# Recognition of a Bet v I/major latex protein domain by a minibinder

The target is a Bet v I/major latex protein domain-containing protein, from a family whose fold wraps a curved β-sheet around a long helix. Its binding site takes in a β-strand, one face of the long helix, and neighbouring strands and loops rich in nonpolar side chains.

Target sequence: MTVRTDAVNKEALTYDSTVIDGDILLGFIESIETHLVVVPTADGGSITKTTAILHTKGDAVVPEENIKFADEQNTALFKAIEAYLIAN

The binder has 67 residues and meets this site with two helices and two strands, the second strand pairing with the target's sheet.

Starting binder sequence: PNFEKLFRFQSRIEFLFLYKNPKAKLKELKHTFKQDGNTLTFTIELTYDSPSVVDSELDIFDELEKL

Computed backbone of the complex, before any changes:
């Protein structure tokens, strides 16, 4: 996987990068922009926001059922990570 | 299409964050995945109940550049 670093701002806690090559592009994605920001909250907690913007080739269209399945997989993955970290 | 590699890539950020701050508890997870023409946008927003380990952003950035 080839990633280009676009910007890093450690004062703002932001990290921007672009995936330009790799299996993650699934053969139909030209690039993936990734944007990370960490925001401290007033109550002493925090928020992390990660955005991936996938720029697809030509007329590629992902069927809605595949998007729904991907949402379910993503939710299950993060819940599994949370459960793992709590147990260890 | 199988987006599993994308999700694993983004989950590395969460794993590194919690590894550096193992007592942080996730309060809320919000996510969206939408398609608009040739643009697919995937967003995850994780809210934690304990102080973010802001210092851990160096580890996250280092891991992102490695893979």
């Amino acid at each position: 996987m080839t990633v280009r670093t676009d910007a890093v701002n450690k004062e703002a806690l932001t990290y921007d990068s672009t995936v330009i090559d790799g299996d993650i592009l699934l053969g139909f994605i030209e690039s993936i922009e990734t944007h990370l920001v960490v925001v401290p909250t007033a109550d002493g907690g925090s928020i992390t926001k990660t955005t991936a913007i996938l720029h697809t080739k030509g007329d590629a269209v992902v069927p809605e059922e595949n998007i729904k399945f991907a949402d379910e997989q993503n939710t299950a993955l993060f819940k599994a990570i949370e459960a793992y970290l709590i147990a260890n | 299409p199988n987006f599993e590699k994308l999700f694993r890539f983004q989950s590395r950020i969460e794993f590194l964050f919690l590894y550096k701050n193992p007592k942080a508890k996730l309060k809320e997870l919000k996510h969206t995945f939408k398609q608009d023409g040739n643009t697919l946008t995937f967003t995850i927003e994780l809210t934690y109940d304990s102080p973010s380990v802001v210092d851990s952003e160096l580890d996250i950035f280092d891991e992102l550049e490695k893979l």

All structures and effects described here are computed, and none has been confirmed by experiment. Each mutant is compared with the baseline, the best design up to that point, which at first is the starting binder.

## Along the target's long helix and sheet

With the binder mutations Leu26 to Met and Leu29 to Met in place, predicted binding is about the same as for the baseline. Loop residue 26 keeps its contact with target Glu82, adds a backbone hydrogen bond to it, and reaches target Lys79. On the first strand, Met29 lies against target Thr75 and Phe78, where leucine only grazes Phe78. The added contacts bring no clear benefit, and both leucines stay.

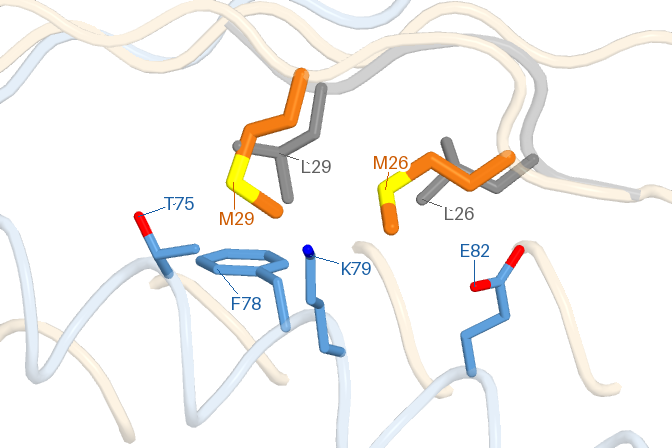
Binder Leu26 to Met and Leu29 to Met, with old side chains in gray, new ones in orange, and target Thr75, Phe78, Lys79 and Glu82 in blue. Only one of the repeated predictions is pictured each time, with dashes for its possible hydrogen bonds; the text goes by what most predictions agree on, which may be fewer bonds.

After Pro51 to Leu, in the binder's second helix, the modelled complex stays about as stable as before. Proline rests on target Gly44, whereas leucine rests on target Pro40. This looks like an even exchange of small contacts, and the mutation is not kept.

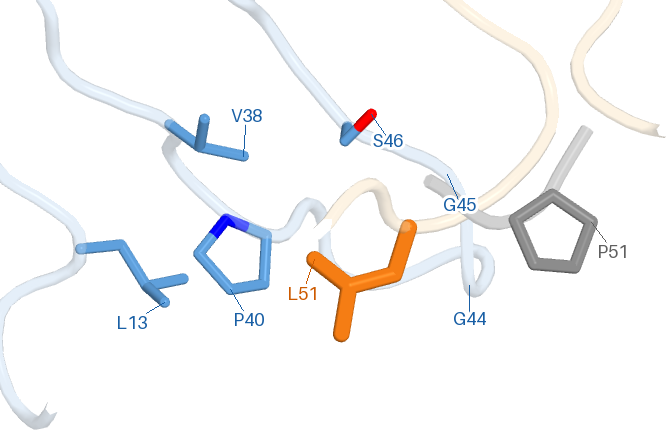
Binder Pro51 to Leu, shown with target Pro40, Gly44 and nearby residues.

The predicted affinity conferred by Phe61 to Trp, further along that helix, roughly equals that of the baseline. Both rings lie against target Val8, Lys10 and Tyr15, although tryptophan loses target Thr14. The surface seems to accept a larger aromatic group without rewarding it, and Phe61 remains.

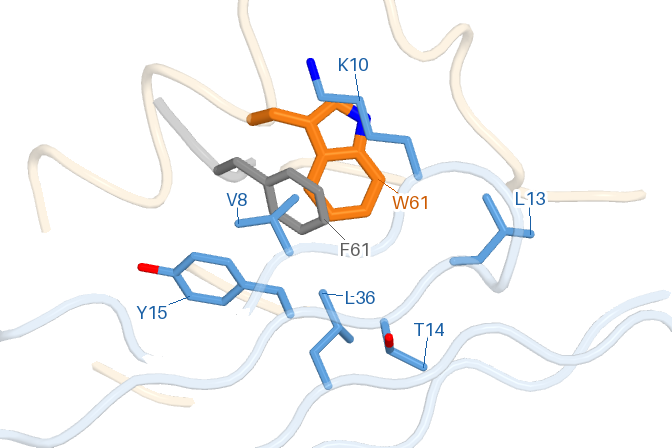
Binder Phe61 to Trp beside target Val8, Lys10, Thr14 and Tyr15.

## Around the binder's first helix

If we introduce Gln10 to Leu, Lys25 to Arg and His31 to Met, we see tighter predicted binding. In the first helix, residue 10 moves from target Thr50 to Ile32 and Leu54, aliphatic partners well suited to leucine. On the first strand, Met31 lies against target Asn74 and Thr75, giving up histidine's contact with Asp71 and its hydrogen bond to Thr75. Loop residue Arg25 only brushes target Glu82. Better nonpolar burial is a plausible cause, but no single mutation can take the credit. All three enter the baseline.

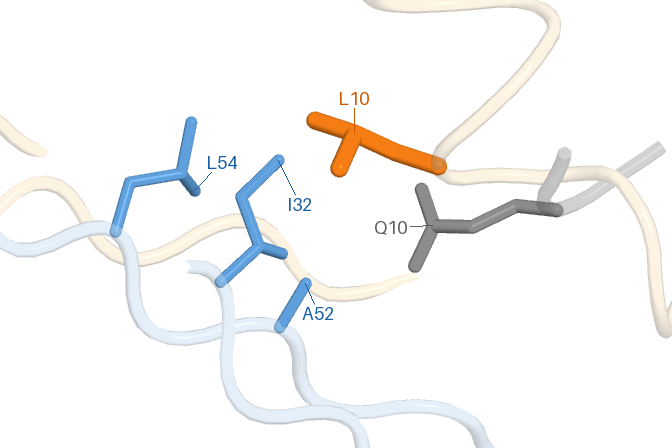
Binder Gln10 to Leu near target Ile32, Ala52 and Leu54, with the old binder superimposed on the new pose.

With Leu10 to Ile and Leu64 to Phe in place, binding is predicted to be weaker than for the baseline. Ile10 keeps target Leu54 but trades Ile32 for Ala52. In the second helix, Phe64 still touches target Tyr15 but lacks the backbone hydrogen bond to it. A β-branched residue may suit the first helix less well, though either mutation could be responsible. Neither is kept.

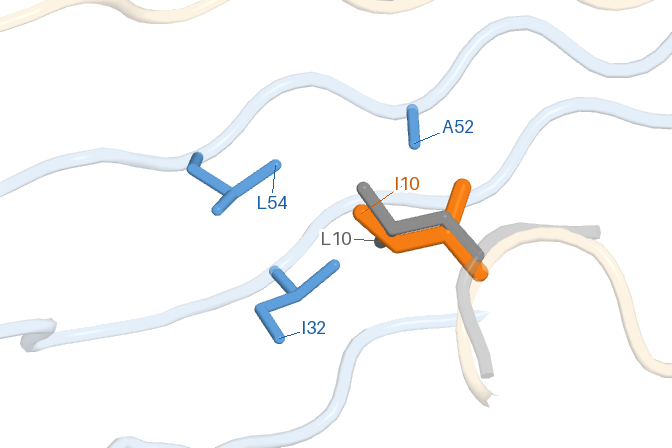
Binder Leu10 to Ile among target Ile32, Ala52 and Leu54.

Owing to Pro1 to Val, Leu6 to Phe and Leu10 to Tyr, the modelled complex weakens. At the binder's terminus, a faint contact with target Leu26 gives way to one with Phe28. Phe6 keeps target Leu54 but exchanges Leu26 and Ile29 for Ile24, Ile32 and Ala52. Tyr10 leaves target Ile32 and Leu54 for Thr34, Thr50 and Ala52, hydrogen bonding to Thr34. Rings placed a helical turn apart may crowd this nonpolar patch, and the baseline stands.

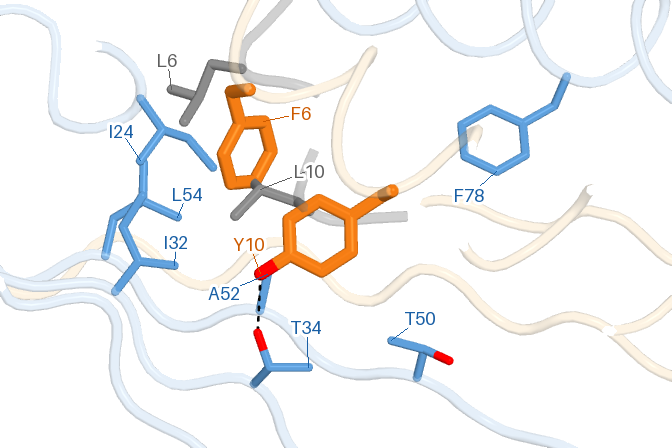
Binder Leu6 to Phe and Leu10 to Tyr near target Ile24, Ile32, Thr34, Thr50, Ala52 and Leu54, with the old binder superimposed on the new pose.

The predicted affinity conferred by Tyr19 to Leu exceeds that of the baseline. Near the end of the first helix, tyrosine scarcely reaches target Leu85, while leucine settles against target Ile81. A compact aliphatic side chain probably fits this nonpolar stretch of the long helix better. Elsewhere, binder Arg25 gains contact with target Ile86, and binder Glu65 loses its salt bridge to target Lys10. Leu19 is carried forward.

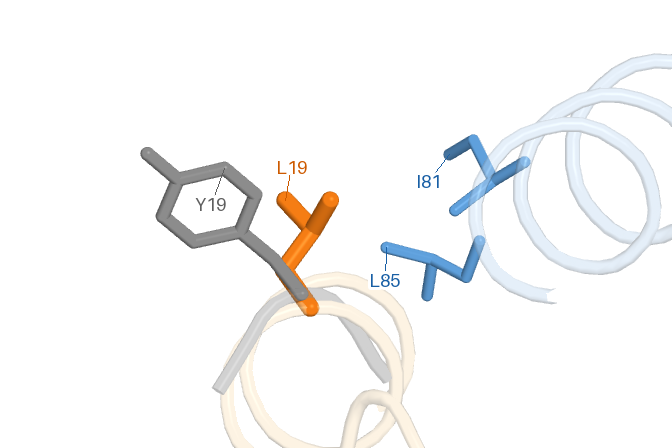
Binder Tyr19 to Leu beside target Ile81 and Leu85.

If we introduce Arg12 to Ser, Leu40 to Val and Thr47 to Phe, predicted binding holds steady. Arg12 only skims target Ser17 and Thr34, so serine, with no lasting contact, gives up little. On the second strand, Val40 loses packing against target Leu54 and Thr56 but keeps its backbone pairing with Leu54. Phe47 touches target Ile47 just as threonine does. The preserved pairing may explain this tolerance, and the baseline is unchanged.

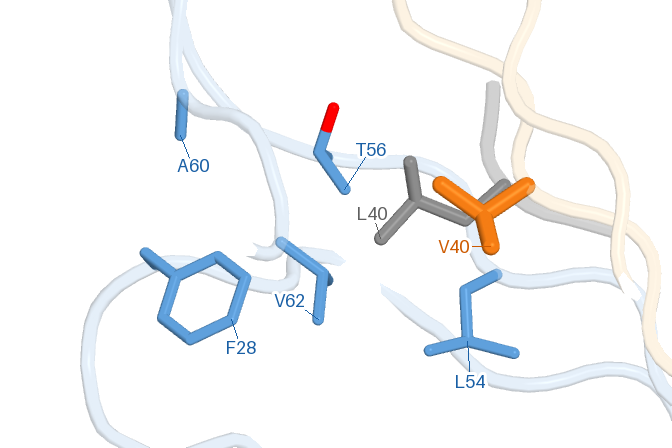
Binder Leu40 to Val, shown with target Leu54, Thr56 and nearby residues.

With Phe7 to Val, Ser11 to Ala and Phe15 to Met in place, computed binding is far weaker than for the baseline. All three positions face the target's long helix. Val7 keeps target Ala70 and gains a backbone hydrogen bond to Asn74, but loses Asp71. Ala11 still touches target Phe78 but lacks the hydroxyl that bonds to Asn74. Met15 holds target Leu77 and Phe78 while losing Asn74 and Ile81. Together the mutations probably thin the packing between the helices, and they are discarded.

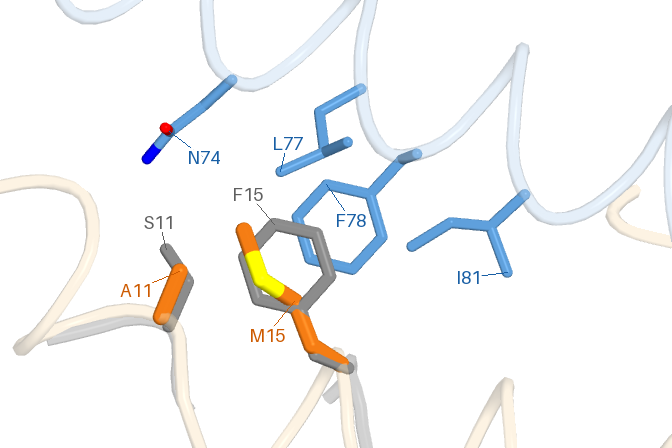
Binder Ser11 to Ala and Phe15 to Met opposite target Asn74, Leu77, Phe78 and Ile81.

Following Phe9 to Lys and Ser50 to Asp, the complex is predicted to hold about as well as before. Lys9 retains target Ile24, presumably through its methylene chain, but loses the ring's contacts with target Met1 and Val19. In the loop after the second strand, Asp50 makes a backbone hydrogen bond to target Ser46, whereas serine merely grazes Gly44 and Gly45. The effects may be small or may cancel, and this mutant is not adopted.

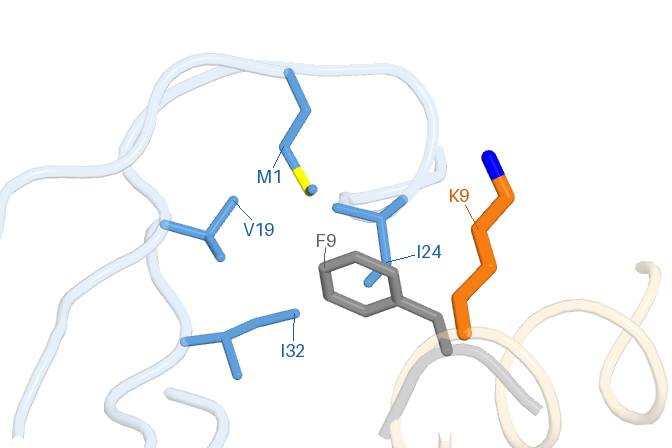
Binder Phe9 to Lys near target Met1, Val19, Ile24 and Ile32.

## The paired strands and their flanks

The predicted affinity conferred by Glu14 to Met and Asn38 to Tyr trails that of the baseline by a wide margin. From the first helix, Glu14 hydrogen bonds to the side chain and backbone of target Thr50 and touches Phe78. Methionine cannot replace these bonds and turns to target Leu77 and Ile81. Loop residue Tyr38 keeps the backbone bonds to target Thr56 and adds packing against Asp59 and Val61. Loss of the polar anchor seems the likelier cause, although it is not tested alone. Both mutations are dropped.

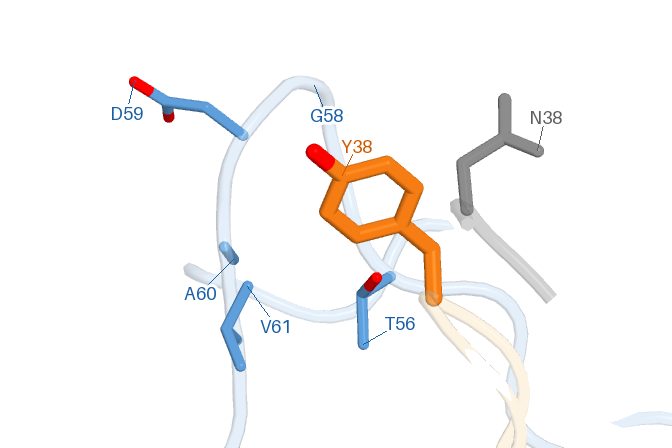
Binder Asn38 to Tyr beside target Thr56, Gly58, Asp59, Ala60 and Val61.

If we introduce Phe3 to Leu and Leu29 to Phe, the prediction is looser binding. At the start of the first helix, residue 3 keeps target Asn66 but shifts from Phe28 and Val62 to Ile67 and Ala70. Phe29 meets the same target residues as leucine, Thr75 and Phe78. The contacts point toward position 3, but this pair cannot settle the matter, and the baseline stands.

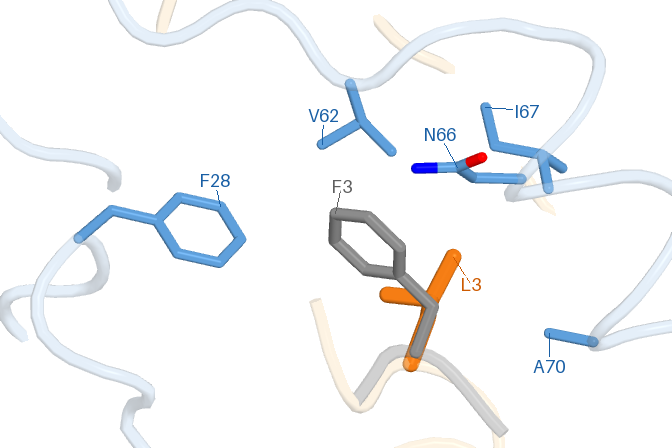
Binder Phe3 to Leu among target Phe28, Val62, Asn66, Ile67 and Ala70.

With Leu46 to Tyr in place on the second strand, predicted binding is far weaker than for the baseline. Both residues pair with the backbone of target Thr48 and lean on target Phe78, so the local contacts do not explain the loss. Binder Glu4 and Leu6 lose contacts elsewhere, which may mean that the bulky phenol disturbs the seating of the first helix. Leu46 stays.

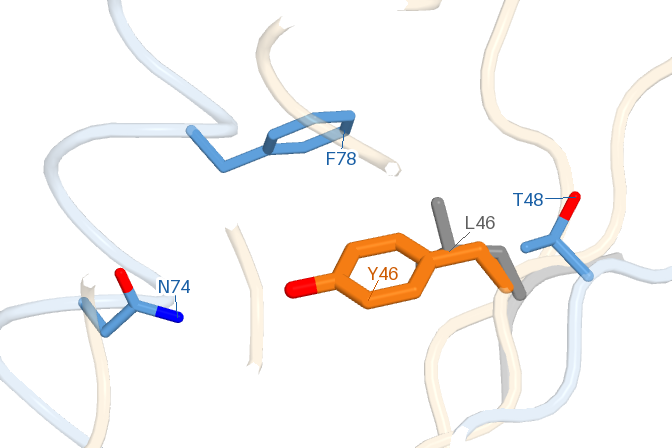
Binder Leu46 to Tyr near target Thr48, Asn74 and Phe78.

Owing to Phe3 to Leu alone, the modelled complex weakens. Leucine here retains target Val62 and Asn66 and adds Ile67 and Ala70, but again loses Phe28. This mutation could therefore account for the earlier result with Leu29 to Phe. A broad aromatic ring seems to fill the space better, even though leucine finds new neighbours, and Phe3 is retained.

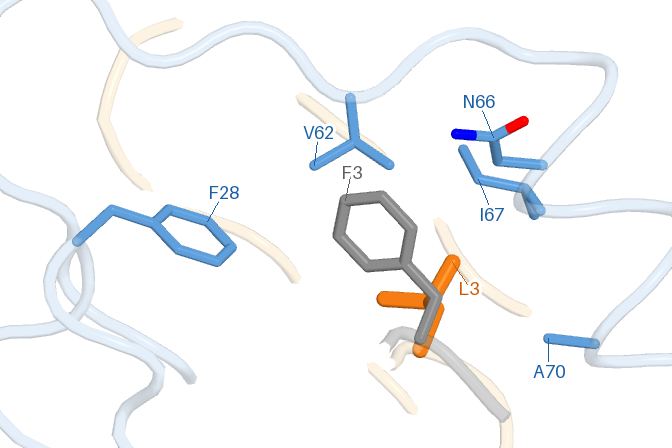
Binder Phe3 to Leu, shown with target Phe28, Val62, Asn66, Ile67 and Ala70.

The expected affinity conferred by Met31 to Thr and Phe42 to His about equals that of the baseline. Thr31 exchanges packing against target Asn74 and Thr75 for a hydrogen bond to Asp71. On the second strand, His42 also bonds to target Asp71, and it keeps the backbone pairing with Ala52 while losing the packing there. The polar bonds may offset the lost packing, and neither mutation is kept.

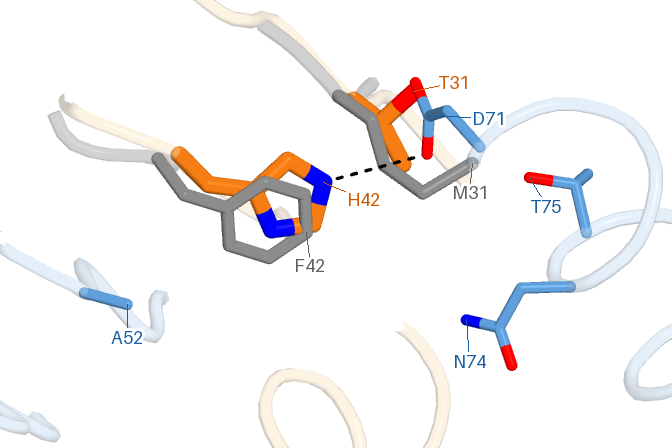
Binder Met31 to Thr and Phe42 to His near target Ala52, Asp71, Asn74 and Thr75.

If we introduce Thr47 to Lys, we see essentially unchanged predicted binding. Lysine lies against target Ile47, as threonine and phenylalanine do. Such indifference to size and charge suggests a partly exposed position that asks little of its side chain. Thr47 remains.

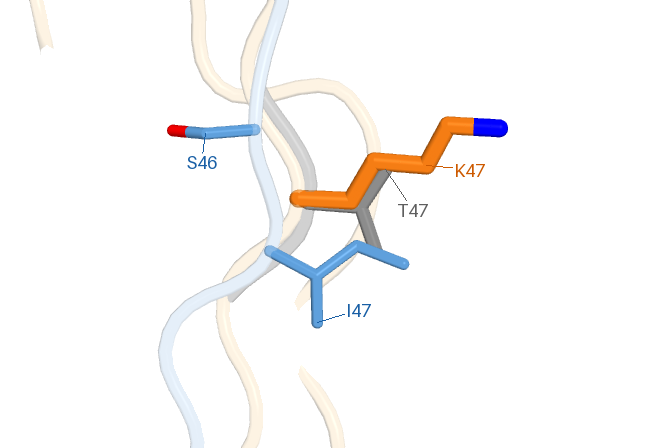
Binder Thr47 to Lys beside target Ser46 and Ile47.

## Helices and loops against the target's sheet

With Ser50 to Asp and Glu57 to Ala in place, predicted binding is far stronger than for the baseline. Asp50 again makes a backbone hydrogen bond to target Ser46. In the second helix, Ala57 keeps glutamate's contact with target Val38 and adds Leu13. Removing a charge from this nonpolar patch may let the helix sit more snugly. Since Asp50 brings no gain alongside Lys9, Ala57 is the likelier source, although Lys9 could mask a benefit and Ala57 is not tested alone. Both mutations join the baseline.

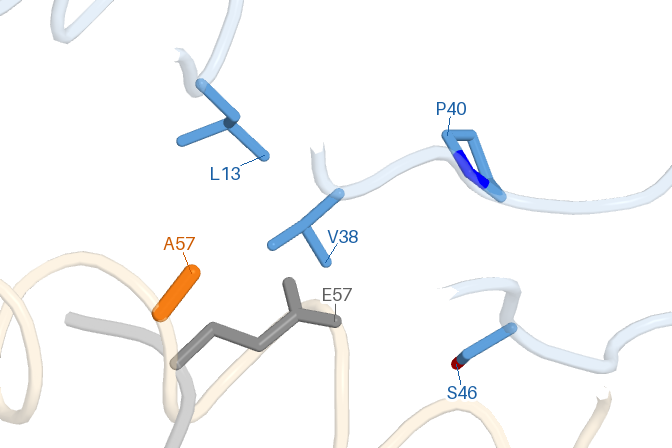
Binder Glu57 to Ala near target Leu13, Val38, Pro40 and Ser46.

Owing to Leu26 to Tyr, Leu29 to Val and Tyr48 to Asn, the complex is predicted to weaken. Tyr26 keeps the backbone hydrogen bond to target Glu82 but no longer rests against it, while Val29 still touches target Phe78. At the end of the second strand, Asn48 stays paired with target Ser46 and replaces tyrosine's packing with further hydrogen bonds. Those bonds may not repay the lost packing, though the individual effects cannot be separated. None of the mutations is kept.

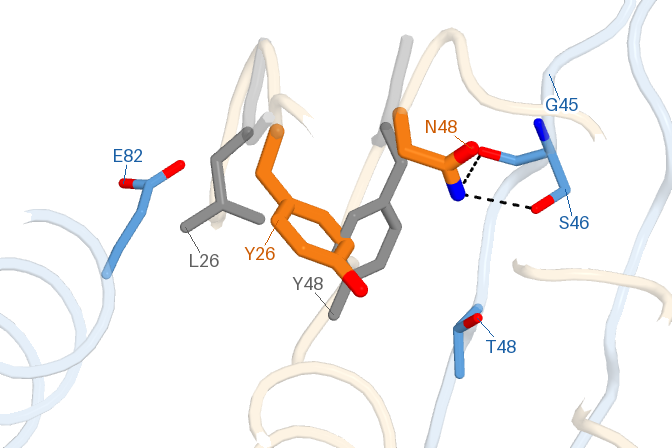
Binder Tyr48 to Asn and Leu26 to Tyr, shown with target Gly45, Ser46, Thr48 and Glu82.

The computed affinity conferred by Leu10 to Phe falls far below that of the baseline. The ring keeps target Ile32 and Leu54 and adds Ala52, so its own contacts do not account for the drop. Further away, binder Phe33 and Gln35 lose hold of target Val62, suggesting that the extra bulk shifts the binder. A need for leucine's particular shape would also fit the designs carrying glutamine, isoleucine or tyrosine here. Leu10 stays.

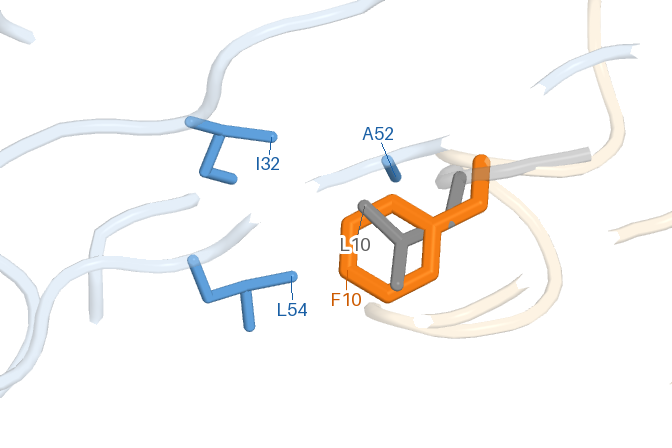
Binder Leu10 to Phe among target Ile32, Ala52 and Leu54.

## The interface as a whole

The best design overall carries Gln10 to Leu, Tyr19 to Leu, Lys25 to Arg, His31 to Met, Ser50 to Asp and Glu57 to Ala. It is predicted to bind far better than the starting binder, and its interface is modelled with confidence.

Final binder sequence: PNFEKLFRFLSRIEFLFLLKNPKARLKELKMTFKQDGNTLTFTIELTYDDPSVVDSALDIFDELEKL

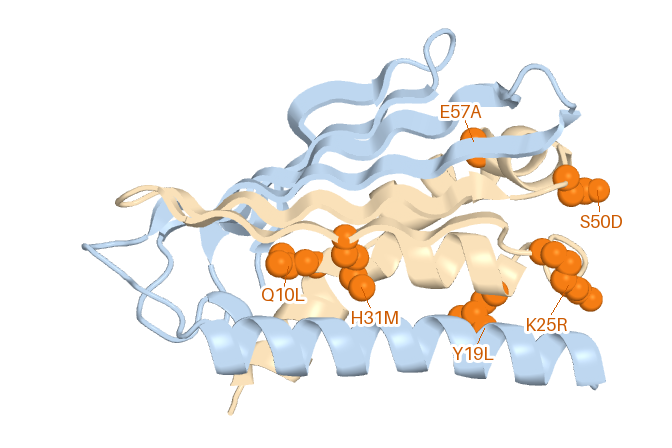
The whole final complex, with the target in pale blue, the binder in pale orange, and side chains that differ from the start as orange spheres.

The predictions favor a binder whose second strand pairs with the target's backbone from Ser46 to Leu54, with a closely fitted helix alongside. Single mutations give the clearest preferences: an aromatic ring at binder position 3, and leucine at position 10 against target Ile32 and Leu54, at 19 against target Ile81, and at 46 against target Phe78.

Combined mutations support, less directly, keeping binder Phe7, Ser11 and Phe15 along the target's long helix and binder Glu14 as a polar partner for target Thr50. They also favor a small nonpolar residue at binder position 57, facing target Leu13 and Val38, together with aspartate at position 50. Binder positions 47, 51 and 61 tolerate the replacements tried but gain nothing from them.

The predictions disfavor aromatic bulk at binder positions 10 and 46, and paring down the rings and hydrogen-bonding groups at positions 3, 7, 11, 14 and 15. On this target they appear to reward side chains of fitting size and polarity more than additional contacts.